# Editing a minibinder against a DUF1703 protein

The target is a DUF1703-containing protein from Desulfobacterales.

Target sequence: MVQGFLLAYLNVSDYYITQSESEMNKGYSDIYMEPFIAKYPDLKYAYLIELKYITRNDYSEAIQKQQIKDAKKQLDQYEKSDRVKNTLAHTQLKKIVLVYKGWELTYCEEYP

Starting binder: NNSEEDDEERARRALRAIERNIQAVVRRALRRGASDDELHRILLRVVPRIVSDALRAVEHGEDLSILDEIYINN

This is the structural model for those sequences.
Amino acid sequence: MVQGFLLAYLNVSDYYITQSESEMNKGYSDIYMEPFIAKYPDLKYAYLIELKYITRNDYSEAIQKQQIKDAKKQLDQYEKSDRVKNTLAHTQLKKIVLVYKGWELTYCEEYP
Amino acid sequence: NNSEEDDEERARRALRAIERNIQAVVRRALRRGASDDELHRILLRVVPRIVSDALRAVEHGEDLSILDEIYINN
């Protein structure tokens, strides 16, 4: 169920060719919003998004802080991948971390 | 296994509701000439809330059409 919601989240517009790698057993999903430069050459931004889902039963502020730290490490590594480097073109990459406590959004920040 | 199929159908309805609400918000912004910076704000502020509202509706057995009242009907 959560994985299906994450996939729908990816359909923001036709400005992007969106791909995800999902580890839903562990409650996270990596999303790269690749800019569709061939069709929209003036796009300014591309996006890497890490979504962490924590069940209400497992949630604590300490777990959330660790998940945010891990998410940033994962996105910093993904930023260096061939897929991102070969498709970023002139855009500025934005890195975003989201945390859900069950259905509640408890963290949503871009970084650095 | 009617309960498993009911859960799957509810999830599919939730996915359709999320998608149409995101598309409506983005399409409306594009019609008014939204910049890339405005779309960036939509991704950070609006899209995560649409997902949260849909997840809550599914968890609580609420009607997903409530999202349409919030995000499609202004």
């Amino acid at each position: 169920m959560v994985q299906g919601f994450l996939l729908a989240y990816l359909n923001v517009s036709d400005y992007y060719i969106t791909q995800s790698e999902s580890e839903m057993n562990k409650g996270y999903s990596d999303i790269y919003m690749e800019p569709f430069i061939a069709k929209y050459p003036d796009l300014k931004y591309a996006y890497l998004i890490e979504l962490k889902y924590i069940t209400r039963n497992d949630y604590s502020e300490a777990i959330q802080k660790q998940q945010i730290k891990d998410a940033k490490k994962q996105l910093d590594q993904y930023e260096k991948s061939d897929r991102v480097k070969n498709t970023l073109a002139h855009t500025q990459l934005k890195k975003i971390v989201l945390v859900y406590k069950g259905w509640e959004l408890t963290y949503c920040e871009e970084y650095p | 296994n009617n309960s498993e199929e009911d859960d799957e159908e509810r999830a599919r309805r939730a996915l359709r509701a999320i998608e149409r609400n995101i598309q409506a918000v983005v399409r409306r912004a594009l019609r008014r000439g939204a910049s890339d910076d405005e779309l960036h704000r939509i991704l950070l502020r609006v899209v995560p809330r649409i997902v949260s509202d849909a997840l809550r509706a599914v968890e609580h057995g609420e009607d997903l059409s409530i999202l349409d009242e919030i995000y499609i009907n202004n």

All structures and changes in binding described here are predictions, not measurements.

## The helical face toward target F5, Y9 and Y100

Step 1 makes the binder edits E19R/V51E. E19 only grazes target N11, while V51 rests against target Y100. Predicted binding is weaker, so the starting design remains the baseline. The variant has no reliable bound position. Burying a carboxylate beside an aromatic ring is a plausible cost, although E19R may contribute.

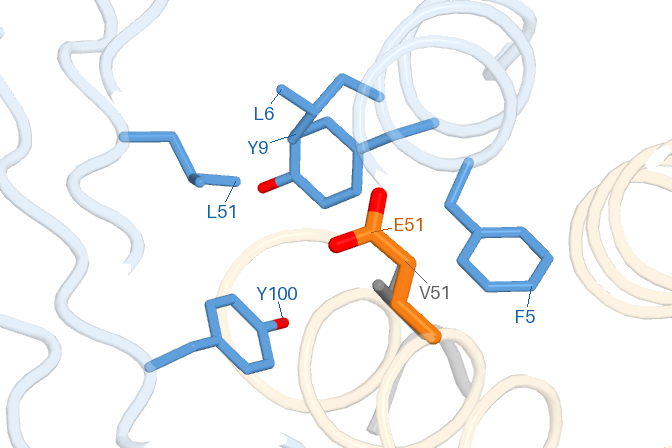
V51E overlaid near target F5, L6, Y9, L51 and Y100, with the old side chain gray, the new one orange and target residues blue. Only one of the repeated predictions is pictured each time, with dashes for its possible hydrogen bonds; some don't hold up in repeat predictions, and the text doesn't count them.

Step 2 tries R16E/I18K. R16 has no lasting contact, and I18 lies against target A8. The pair is predicted to strengthen binding and enters the baseline. Neither new residue holds onto the target, but the binder shifts, bringing its L43 against target Y16 and its V47 against target L6. The contacts do not reveal which edit helps.

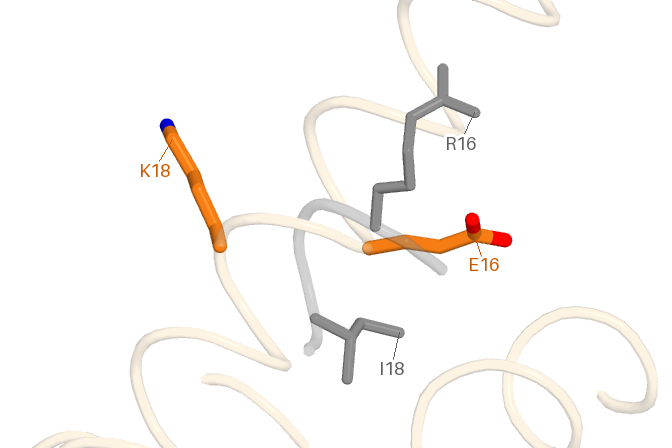
R16E and I18K, with no target residue near enough to draw.

In step 3, A11F enlarges a residue with no stable partner on the target. Predicted affinity decreases, and alanine stays. No dependable pose emerges, so the contacts cannot explain the loss.

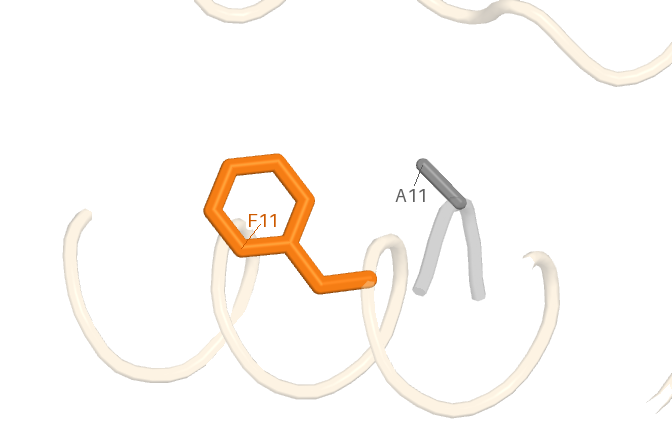
A11F, with no target residue in drawing range.

Step 4, L67Q, alters a leucine in helix 3 that touches target F5. Predicted binding is reduced, and the edit is dropped. The variant cannot be placed with certainty; a polar amide is probably a poorer partner than leucine for the phenyl ring.

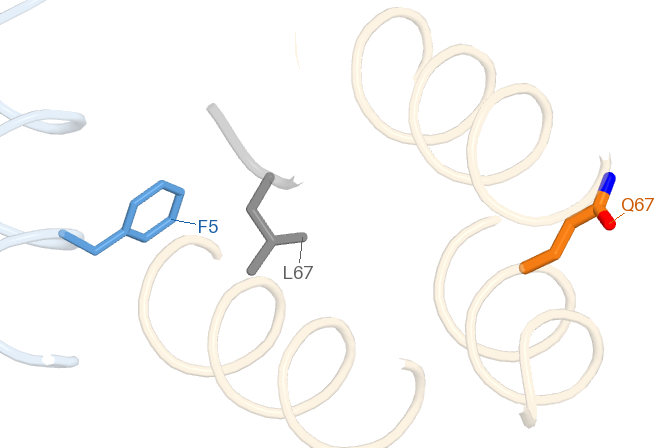
L67Q beside target F5.

Step 5 combines A14M/E19I/R45E, at positions that make no regular contact with the target. Predicted binding is far weaker, and none is kept. The model finds no clear docking position. Altered charge or helix packing could be responsible, since residues can matter without touching the target.

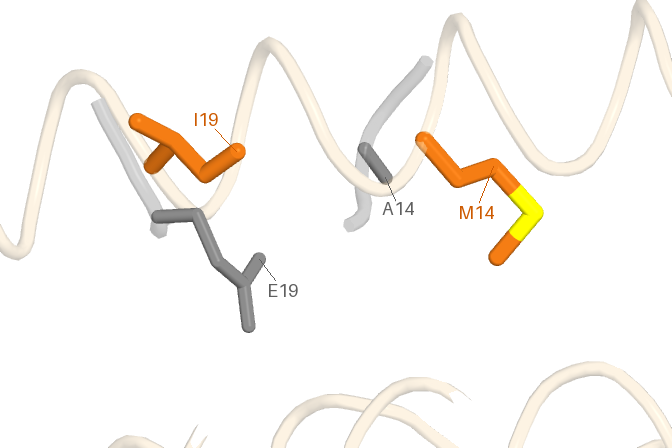
E19I and A14M, with no target residue close enough to show.

Step 6 applies L43P/I50M/V51M to helix 2. Binder L43 contacts target Y16 and Y47, I50 meets target F5 and Y9, and V51 meets target L6, L51 and Y100. Predicted affinity decreases sharply, and the baseline stands. The bound arrangement becomes uncertain. Proline in mid-helix removes a backbone hydrogen bond and is the likeliest cause, but the methionines are not tested separately.

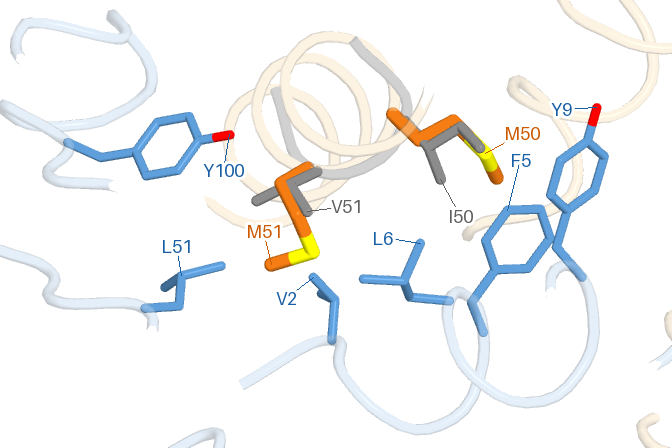
V51M and I50M among target V2, F5, L6, Y9, L51 and Y100.

## The target loops at Y15 and K44 and their neighboring strands

Step 7 introduces N21L/Q23N/L30K. Of the old residues, only L30 has a steady partner, target Y15. The set is predicted to weaken binding and is discarded. No trustworthy pose results. Losing leucine's nonpolar contact with the tyrosine may matter, though either of the other edits could too.

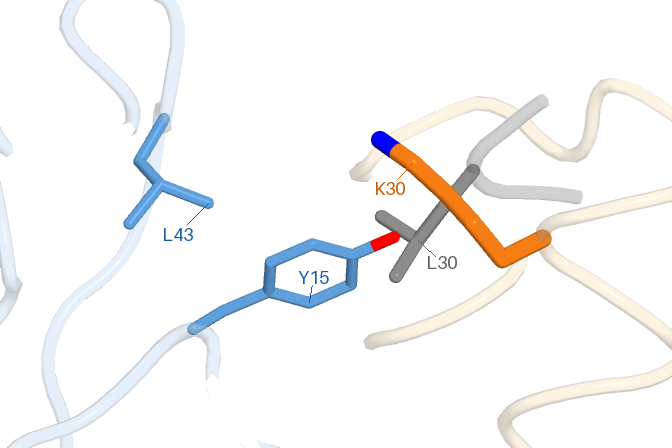
L30K near target Y15 and L43.

Step 8 tests L44M/S52G. L44 lies against target I96 and E110, and S52 hydrogen-bonds to the backbone of target W103. Predicted binding is essentially unchanged, so the baseline stays. M44 still touches target I96, while G52 only brushes target Y100 and W103. Either the serine's hydrogen bond is worth little or the edits offset each other.

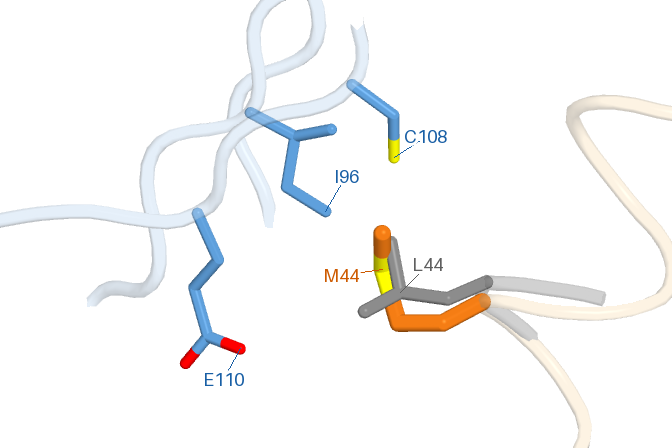
L44M with target I96, C108 and E110.

Step 9 makes A11F/V26I, where neither old residue consistently reaches the target. Predicted binding is weaker, and both are set aside. F11 now touches target M1 and F5, and I26 touches target Y15, so added contacts need not mean a better design. Because A11F also loses alone, it is the more likely cause.

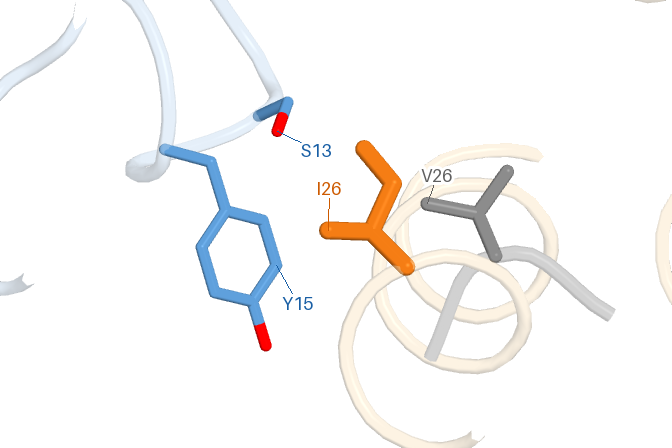
V26I beside target S13 and Y15.

Step 10 brings together S3P/D36P/L44M. S3 has no lasting contact, and L44 meets target I96 and E110. D36 rests on target L43, K44 and Y45 and hydrogen-bonds to the backbone of that lysine. Predicted affinity increases, and all three edits are carried forward. P3 stays free, P36 touches target K44 without the hydrogen bond, and M44 meets target Y47 and I96. Proline often suits the start of a helix and may steady the fold here, but no single edit can be credited.

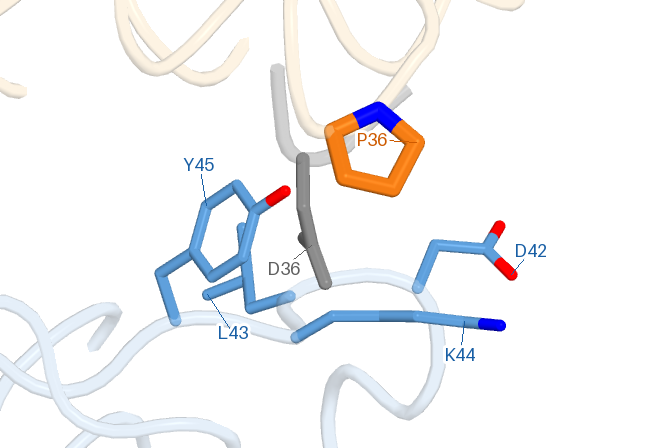
D36P against target D42, L43, K44 and Y45.

Step 11 tries L30S/L64F. L30 now sits against target Y15 and L43, and L64 against target M1. Predicted binding is reduced, so both leucines remain. In a shifted pose, S30 scarcely reaches target Y15, and F64 meets target F5. Serine is probably too small and polar to replace leucine, although L64F may share the cost.

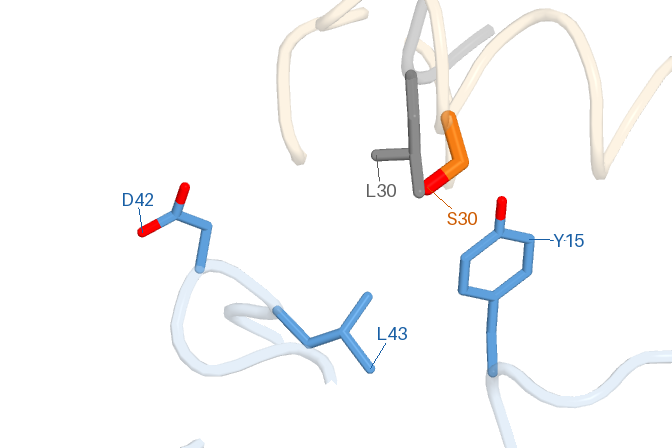
L30S with target Y15, D42 and L43.

## The target strand at T18 and the surrounding loops

Step 12, K18I, restores the starting residue where lysine has no steady contact. This edit is predicted to strengthen binding greatly and joins the baseline. I18 itself only skims target I31, but the binder repositions: A11 reaches target M24, L15 reaches target S22, and E19 hydrogen-bonds to target T18. A nonpolar residue may let helix 1 settle along this strand. The gain in step 2 may therefore have come from R16E, or the preference at position 18 may depend on the edits made since.

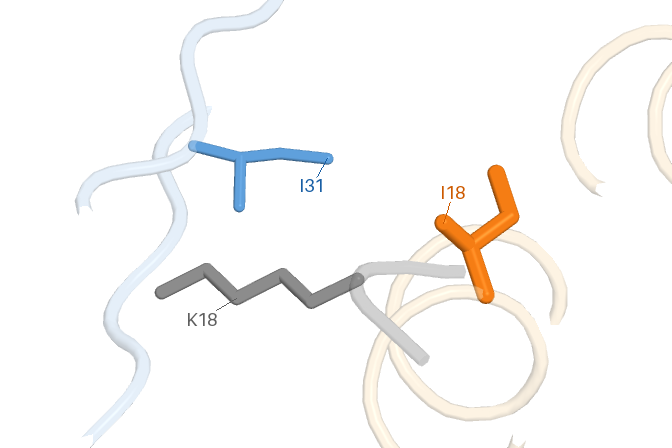
K18I near target I31.

Step 13 applies L30K/P36D/M44I. L30 touches target Y15 and L43, P36 touches target K44 and Y45, and M44 touches target I96 and E110. Predicted binding is much weaker, and the set is rejected. K30 forms a salt bridge with target D14, D36 bonds to the backbone of target K44, and I44 retains target I96. However, the binder moves and loses the contacts that A11, L15 and E19 gained in step 12, which probably outweighs the new polar interactions.

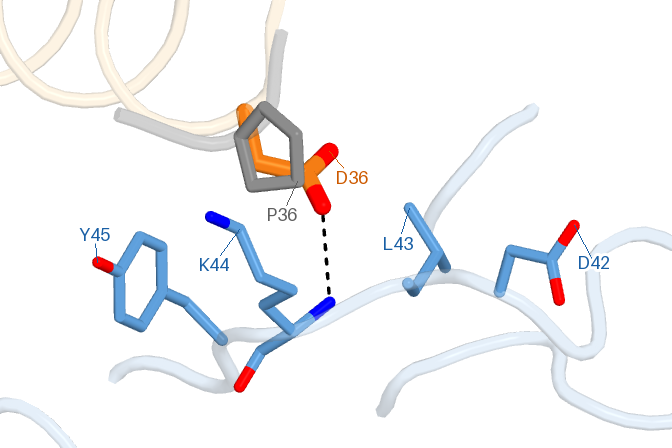
P36D beside target D42, L43, K44 and Y45.

Step 14 makes E19I/I70K. E19 hydrogen-bonds to target T18 and S20, whereas I70 has no regular partner. Predicted affinity is about the same, and the baseline is retained. I19 lies against target T18, so nonpolar packing may compensate for the lost hydrogen bonds. K70 makes no lasting contact.

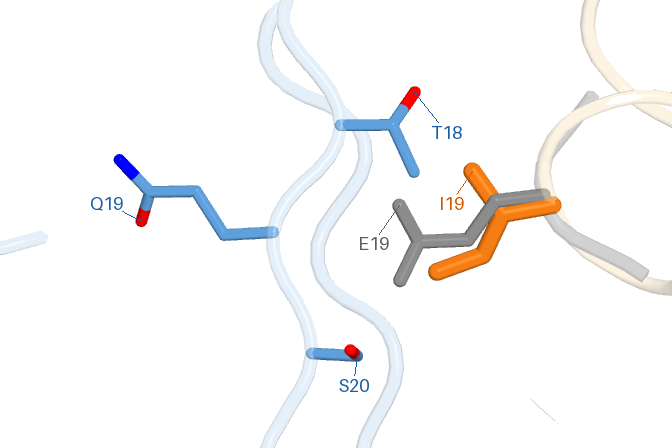
E19I along target T18, Q19 and S20.

Step 15 tests P36D alone, replacing the proline that rests on target K44 and Y45. Predicted binding is roughly unchanged, and proline stays. D36 recovers the hydrogen bond to the backbone of target K44, while binder E19 and H40 lose theirs to target T18 and Y47, respectively. The result points to L30K, M44I or the combination of edits for the loss in step 13, and cautions against crediting D36P for step 10.

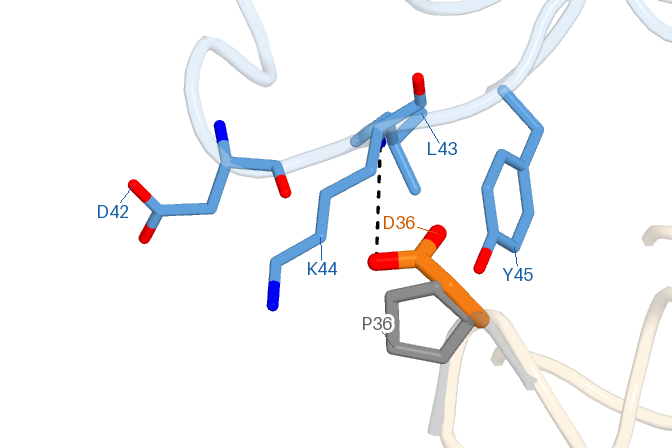
P36D with target D42, L43, K44 and Y45.

Step 16 introduces I22N/Q23Y. I22 contacts target M33; Q23 touches target D14 and hydrogen-bonds to target T18 and the backbone of target Y16. Predicted affinity decreases steeply, and neither edit is kept. Both new residues end up near target Y9, and helix 1 loses contacts with target T18, S22 and M24. Asparagine probably suits the target methionine poorly, and tyrosine may not fit where glutamine bonded, but their effects cannot be separated.

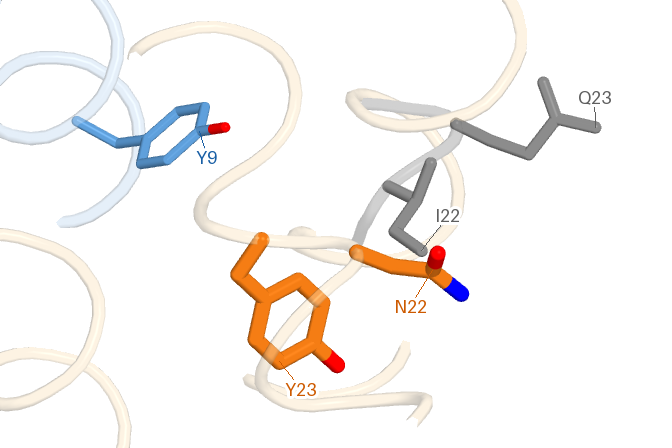
Q23Y and I22N near target Y9.

Step 17 tries D37S/E59M. D37 hydrogen-bonds to target Y45, and E59 forms a salt bridge with target R56. The pair is predicted to weaken binding severely, leaving the baseline in place. No well-defined complex emerges. Serine may be too short to reach the tyrosine, and methionine cannot form an ion pair, so either end of helix 2 could lose an anchor.

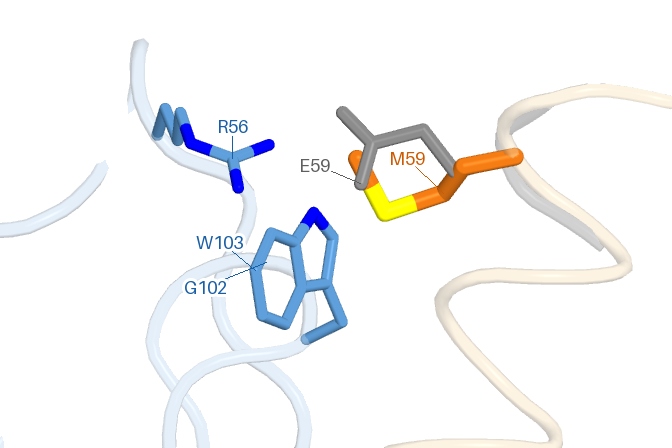
E59M overlaid near target R56, G102 and W103.

## The whole interface

The best design carries S3P/R16E/D36P/L44M, with position 18 back to isoleucine. Its predicted binding is far stronger than that of the starting design.

Final binder: NNPEEDDEERARRALEAIERNIQAVVRRALRRGASPDELHRILMRVVPRIVSDALRAVEHGEDLSILDEIYINN

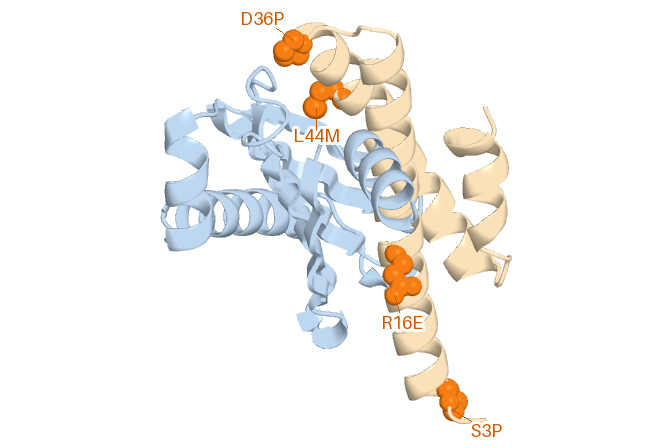
The final complex, with the target pale blue, the binder pale orange and the side chains of S3P/R16E/D36P/L44M as orange spheres.

The predictions favor a binder whose helix 1 follows the target from D14 to M24. Along this helix they prefer small alanine to phenylalanine at 11 and, in the final background, isoleucine to lysine at 18. Grouped edits suggest keeping nonpolar I22 against target M33, the amide of Q23 by target Y16 and T18, and leucine at 30 against target Y15.

On helix 2, the modelled interface uses nonpolar binder residues L43, M44, P48, V51 and L55 to cover target Y47, I96, L98, Y100 and W103. Binder H40 hydrogen-bonds to target Y47 and E110. Acidic side chains at binder 37 and 59 appear to suit target Y45 and R56, though they are only tested together.

Binder position 36 accepts proline or aspartate, and 19 and 52 seem to allow some variation. The predictions argue against glutamine at 67 and, less directly, against mid-helix proline or polar replacements at 22, 30 and 51. They favor preserving the fit of both helices over gaining an isolated contact.